A minibinder against a Lactobacillus reductase

The starting design, an 83-residue minibinder, lays a four-stranded sheet against the strands and adjoining loops and helices of a Lactobacillus reductase. All structures and binding effects described here are computed, not measured.

Target: MLVPYKKDYEKVAMGLLSYLPDFKNLQNLKEEMQLYAEDPANHLYLYRDEDQNIVGLAGCETGAGCLVLRYLSLAPGFRDDEHFSEIMRELAQEAGKQKVMTVPEYTYLMKYLNNDE

Starting binder: MKLNVEKAKSPKEAREQVAEFLEKELGIPAEDILSEDAEVFIVKMKYRDGKEYVLLAVYVKGKYINVLTDENGKVEKVLKVDI

Predicted complex (target, then binder):
Amino acid sequence: MLVPYKKDYEKVAMGLLSYLPDFKNLQNLKEEMQLYAEDPANHLYLYRDEDQNIVGLAGCETGAGCLVLRYLSLAPGFRDDEHFSEIMRELAQEAGKQKVMTVPEYTYLMKYLNNDE
Amino acid sequence: MKLNVEKAKSPKEAREQVAEFLEKELGIPAEDILSEDAEVFIVKMKYRDGKEYVLLAVYVKGKYINVLTDENGKVEKVLKVDI
């Protein structure tokens, strides 16, 4: 289940971001967290498992009638079709009337959007 | 290869450039991309290296197509997935 990021989860969010190569650099990580604090077009979502543990996150940017998935970080046990389908369906709900896009490295996730038709 | 939609004089001209490019690159008929049922989105964003890129999404006949260009229109990636 996707939920909006809150400051209370900053340590967990930074840990999950560090799975991504660009955010193994601490300066990049700090700048990214500041982006979510300051830019209303950028939205960070946390992904909770059935036990309410935070096991992933999705970084999104809205603009030009689109919600753009910039990255997705998941704990290793959650990188499968079931979890991808739930995440993309919930991102489509968050997008509302906006169209979902991804940056190129996440284009494979677009196939999970057809389940809501 | 170049696709410089940021210098197009209108949204229509940008869409025509996208249609011609995708027909050459993927074999998708340009008329399908220009159809009212197709959707084309163009987003400018900063990416990994701090440079600005142009990201295109095309929804056409059950396909999602993603094109990334740099600021000068140089195509970096073209990806397609059935949705």

On the binder's first strand, Phe41, Val43 and Met45 cover target Cys66, Val68 and their neighbours, and in the following loop Arg48 pairs with target Asp22 and Glu105. The middle strands rest on the target's Met101 to Pro104 stretch, and the fourth meets target Pro104 and Thr107. Each round mutates the incumbent, the best binder so far.

1. Phenylalanine 41 to glutamine and isoleucine 83 to glutamine replace side chains touching target Cys66 and Lys99, and Met110, respectively. Computed binding goes down sharply, and no reliable pose emerges. One or both sites probably need a nonpolar side chain.

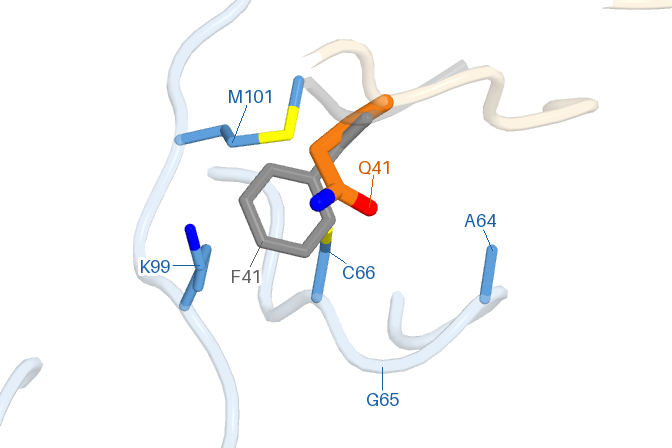
Phenylalanine 41 to glutamine, with the old side chain gray, the new one orange, and target residues including Cys66, Lys99 and Met101 blue. Each close-up shows one of several predicted models, with close polar atoms joined by dashes; the text follows the consensus of the predictions, so the two can differ.

2. Tyrosine 64 to leucine comes with leucine 68 to tyrosine. Tyr64 lies against target Met101, Thr107 and Met110 and hydrogen-bonds to the Thr102 backbone; binder Leu68 touches target Pro104. The pair is predicted to impair binding severely. With no trustworthy pose, lost coverage at 64 and crowding at 68 are both plausible.

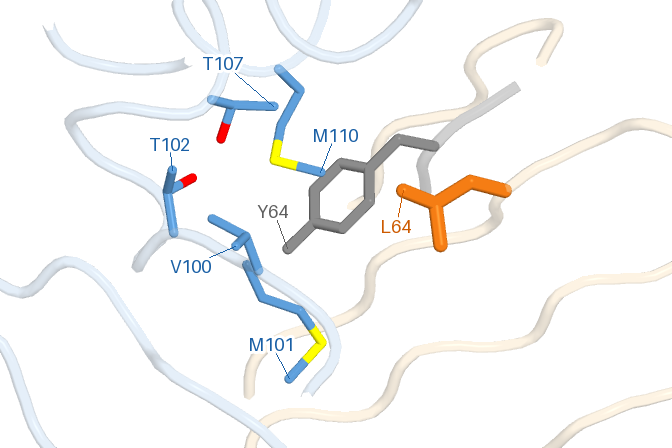
Tyrosine 64 to leucine, beside target Met101, Thr107 and Met110.

3. Methionine 45 to leucine alters a contact with target Val68, Arg70 and Val103, while tyrosine 64 to tryptophan enlarges the ring over target Met101 and Met110. The design ranks higher and becomes the incumbent. The binder shifts: Leu45 meets target Glu61 and Val68, Trp64 covers target Lys99, Met101 and Met110, and binder Lys46 gains a backbone hydrogen bond to target Glu61. The broader ring or the new seating may be responsible.

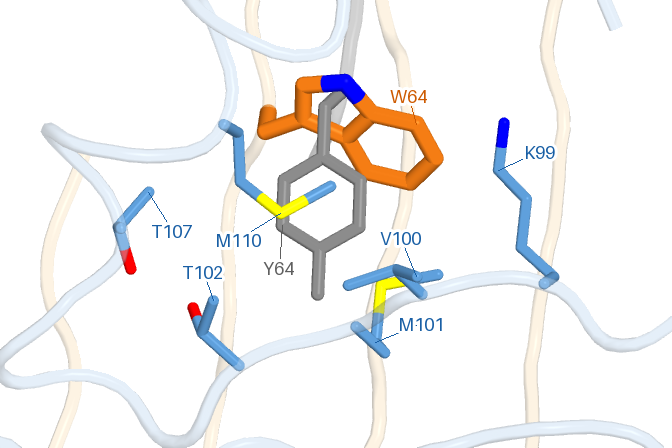
Tyrosine 64 to tryptophan, with target Lys99, Met101 and Met110.

4. Tyrosine 59 to glutamate and leucine 79 to alanine change residues that now lack stable target contacts. Computed binding is essentially unchanged, and the incumbent stays. Glu59 grazes target Lys99 and Ala79 settles on target Pro104 and Thr107, but binder Lys80 loses its salt bridge to target Glu105. Gains and losses may cancel.

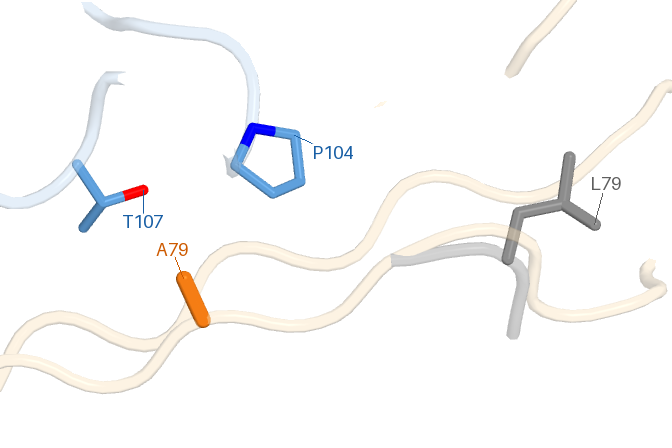
Leucine 79 to alanine near target Pro104 and Thr107, with the old binder overlaid on the new pose.

5. Phenylalanine 41 to glycine removes a ring from target Lys99 and Met101, and leucine 68 to phenylalanine introduces one at target Pro104. The modelled interface deteriorates badly, leaving no dependable pose. Glycine could leave a gap and loosen the strand, though the bulk at 68 may also hurt.

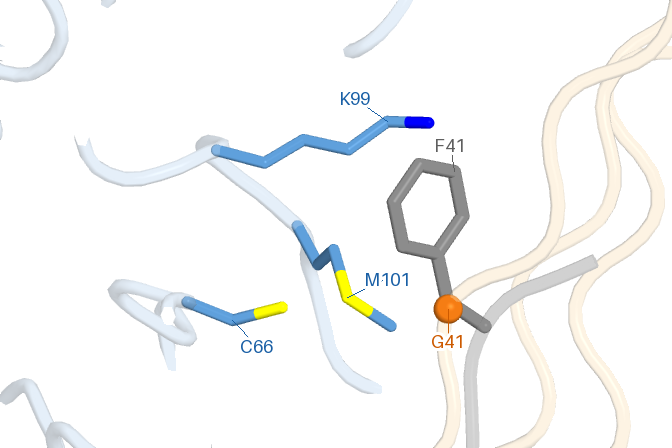
Phenylalanine 41 to glycine, beside target Cys66, Lys99 and Met101.

6. Phenylalanine 41 to leucine, again over target Lys99 and Met101, accompanies valine 81 to isoleucine, where the valine only brushes target Pro104. The design ranks about level and is not kept. Leu41 retains target Lys99, and Ile81 reaches target Thr107 and Tyr108. A smaller hydrophobe seems tolerable at 41, at least in this pairing.

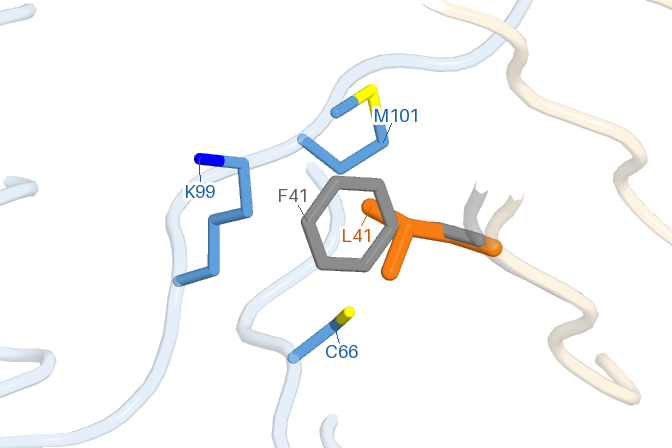
Phenylalanine 41 to leucine, with target Cys66, Lys99 and Met101.

7. Leucine 45 to methionine is paired with lysine 46 to arginine. Leu45 touches target Glu61 and Val68, and the Lys46 backbone bonds to target Glu61 and Arg70. Computed binding goes down. Met45 adds target Arg70 and Val103, and Arg46 pairs with target Asp39, but the backbone bond to Arg70 disappears, as do target contacts at binder 80 and 82. Those losses may outweigh the additions.

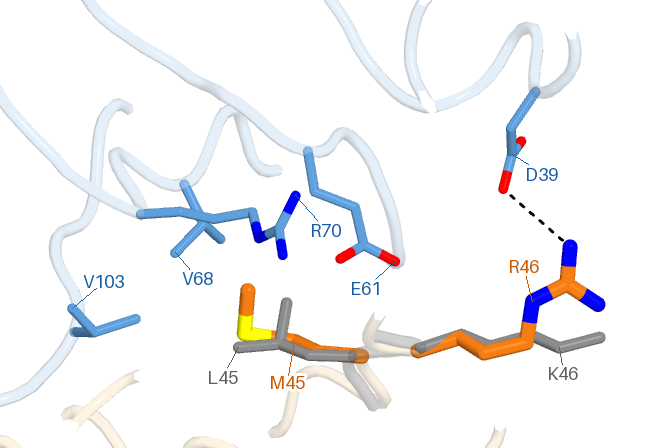
Leucine 45 to methionine and lysine 46 to arginine, among target Asp39, Glu61, Val68 and Arg70.

8. This round combines glutamate 39 to leucine, tyrosine 47 to threonine and arginine 48 to leucine. Glu39 has no regular partner, Tyr47 leans on target Arg70, and Arg48 forms a salt bridge with target Glu32 and a hydrogen bond with target Tyr71. Predicted binding falls steeply, without a convincing pose. Losing the arginine's polar network is a likely cause, though it is not isolated.

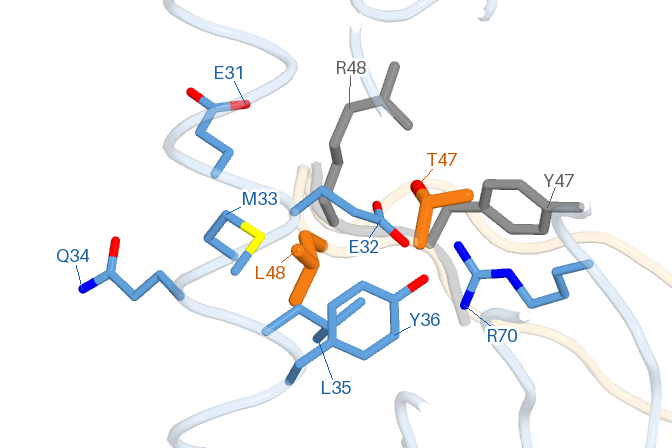
Arginine 48 to leucine and tyrosine 47 to threonine, overlaid on the earlier pose near target Glu31, Glu32 and Arg70.

9. Valine 43 to proline changes a contact with target Ala64, Cys66 and Val68; lysine 80 to glutamine neutralizes the partner of target Glu105. Together they are predicted to diminish binding. Pro43 keeps target Cys66 and Val68, while Gln80 bonds to the target's Glu105 backbone. Proline's poor fit in strands or the missing salt bridge could explain this.

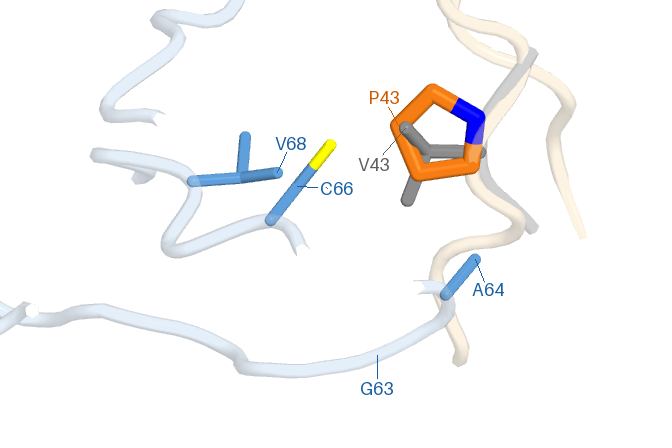
Valine 43 to proline, beside target Ala64, Cys66 and Val68.

10. Glutamate 39 to aspartate shortens an unengaged residue, and asparagine 66 to glutamine lengthens one hydrogen-bonded to target Thr102 and Thr107. The design ranks lower. Asp39 stays free, and Gln66 still bonds to target Thr107 and the Thr102 backbone but loses the Thr102 side chain. The longer amide perhaps fits less snugly.

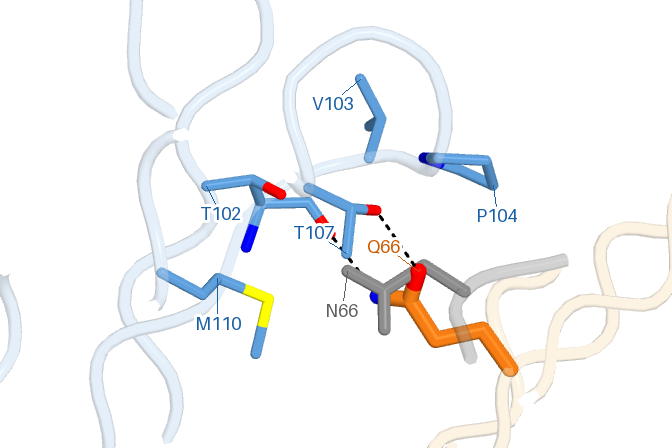
Asparagine 66 to glutamine, with target Thr102, Pro104 and Thr107.

11. Glutamine 17 to methionine, in the first helix, joins asparagine 66 to aspartate and leucine 79 to alanine. Only Asn66 has consistent partners, target Thr102 and Thr107. Computed binding goes up greatly, and all three carry forward. Asp66 bonds to both threonines and touches target Pro104, Ala79 sits on target Pro104 and Thr107, and Met17 makes no lasting contact. Short side chains may let the sheet nestle closer, but Ala79 makes the same contacts in round 4 without a net gain, so the credit remains unassigned.

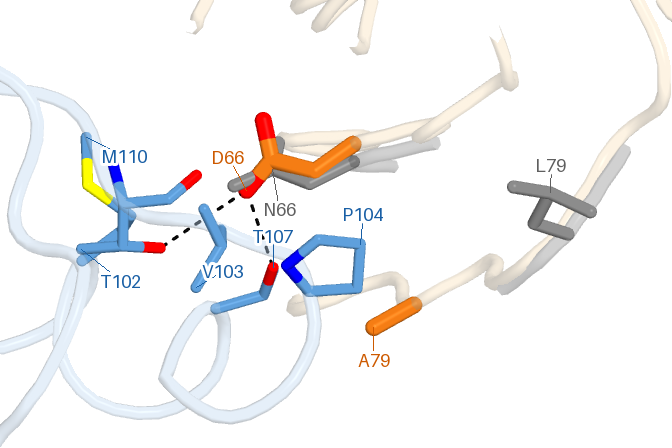
Asparagine 66 to aspartate and leucine 79 to alanine, around target Thr102, Pro104 and Thr107.

12. Alanine 57 to glycine removes a methyl group resting on target Met101, and lysine 80 to methionine replaces a residue now just skimming target Thr107. The modelled interface improves, giving a new incumbent. Both new residues touch those partners only lightly, while binder Val43 gains target Met101 and Asp66 loses its bond to target Thr102. Glycine may make room for Met101, but the contacts offer no clear explanation.

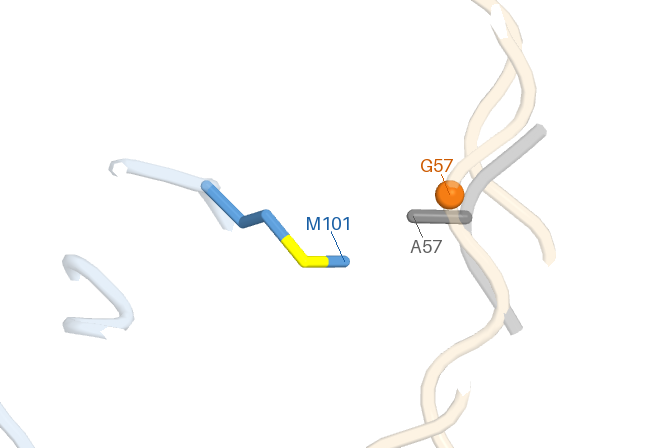
Alanine 57 to glycine, beside target Met101.

13. Leucine 45 to methionine, aspartate 66 to arginine and leucine 68 to phenylalanine come together. Leu45 touches target Glu61 and Val68; the other two lie on target Pro104, with Asp66 also bonding to target Thr107. The design ranks far lower. Met45 spreads onto target Arg70 and Val103, Arg66 bonds to the target's Thr102 backbone instead, and Phe68 stays on target Pro104. Binder Lys46 and Arg48 lose their links to target Arg70 and Glu32 respectively, suggesting that added bulk disturbs the seating.

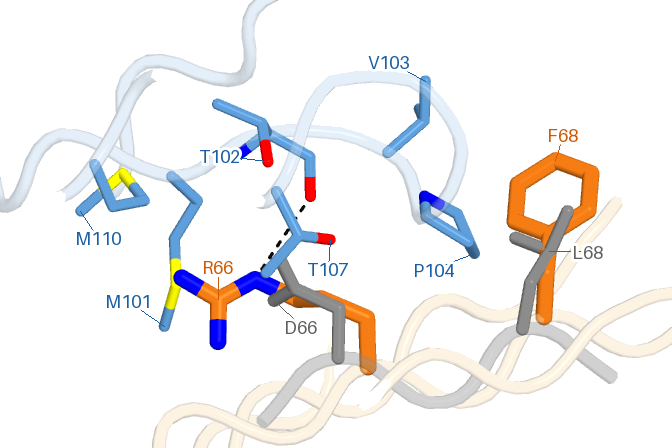
Aspartate 66 to arginine and leucine 68 to phenylalanine, near target Thr102, Pro104 and Thr107.

14. Lysine 46 to alanine trims a residue backbone-bonded to target Glu61 and Arg70, while leucine 55 to tyrosine enlarges one on target Val68 and Met101. The pair is predicted to diminish binding greatly. The binder moves, Ala46 keeps only the bond to target Glu61, and Tyr55 trades target Met101 for Pro104. The ring may be too large for this central site.

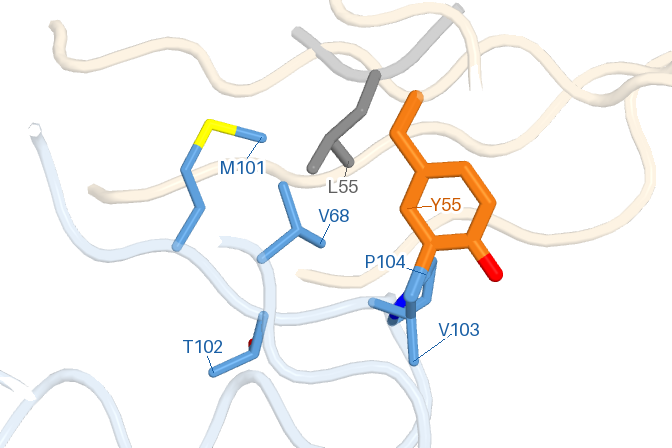
Leucine 55 to tyrosine, with target Val68, Met101 and Pro104.

15. Valine 43 to arginine changes a residue on target Cys66, Val68 and Met101, and methionine 80 to histidine one grazing target Thr107. Computed binding goes down. His80 remains peripheral. Arg43 forms a salt bridge with target Glu61, but leaves Cys66 and Met101, and binder Leu45 and Lys46 lose their hold on that glutamate. The charge pair apparently does not repay what it displaces.

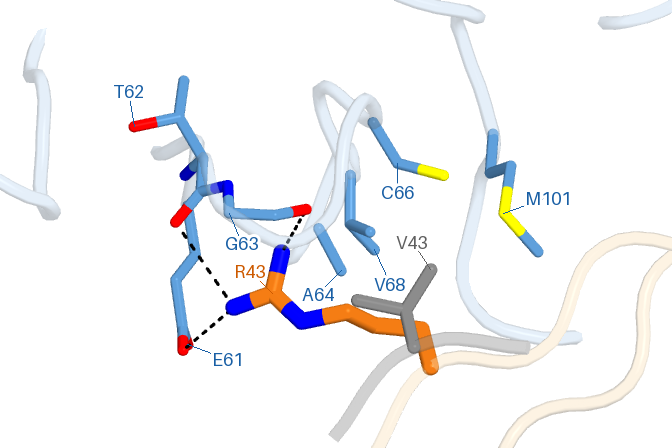
Valine 43 to arginine, among target Glu61, Gly63, Val68 and Met101.

16. Phenylalanine 41 to tyrosine modifies the ring on target Cys66, Lys99 and Met101, alongside lysine 46 to arginine at the backbone link to target Glu61 and Arg70. Predicted binding holds about steady, and the incumbent remains. Both residues preserve their contacts, so the drop in round 7 more likely involves Met45 than Arg46 alone.

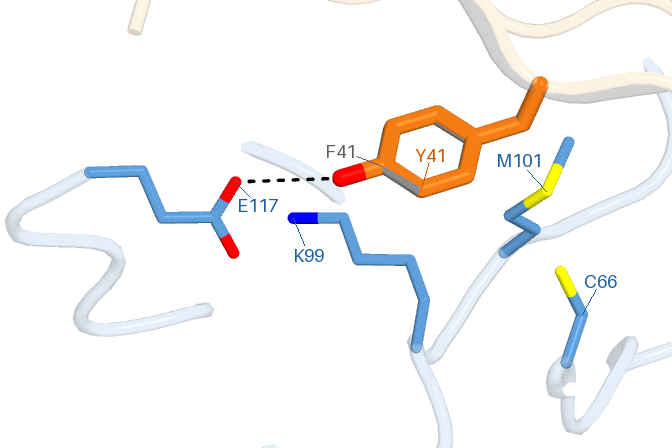
Phenylalanine 41 to tyrosine, beside target Cys66, Lys99 and Met101.

The best design comes from round 12 and carries Met17, Leu45, Gly57, Trp64, Asp66, Ala79 and Met80. It ranks far above the start, with a confidently predicted interface.

Final binder: MKLNVEKAKSPKEAREMVAEFLEKELGIPAEDILSEDAEVFIVKLKYRDGKEYVLLGVYVKGKWIDVLTDENGKVEKVAMVDI

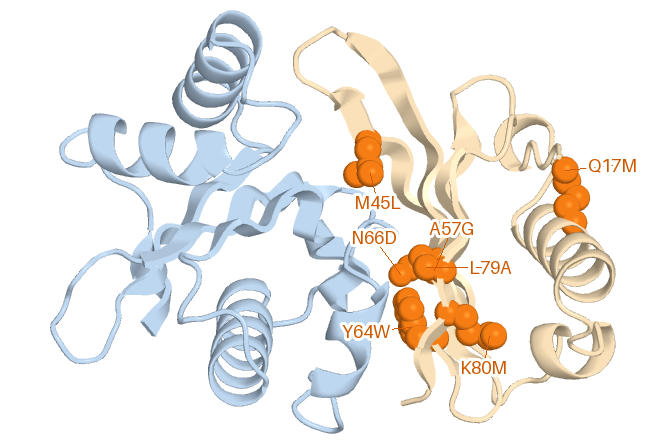
The final complex, with the target pale blue, the binder pale orange, and side chains differing from the start as orange spheres.

The predictions favor a closely fitting, largely nonpolar sheet over target Cys66, Val68, Met101 and Met110. On the binder, that means a ring or leucine at 41, valine at 43, leucines at 45 and 55, a tiny residue at 57 and tryptophan at 64. Facing target Pro104 and Thr107, they favor a short hydrogen-bond acceptor such as aspartate at 66, leucine at 68 and alanine at 79. At the polar edge, they favor backbone bonds from binder 46 to target Glu61 and Arg70, tyrosine at 47, and arginine at 48 reaching target Asp22 and Glu32.

Designs fare worse in the modelling with glycine or glutamine at 41, proline or arginine at 43, methionine at 45, longer side chains at 66, aromatic rings at 55 or 68, or the loss of Tyr47 and Arg48. Because every round changes several residues, each single-position preference is an inference.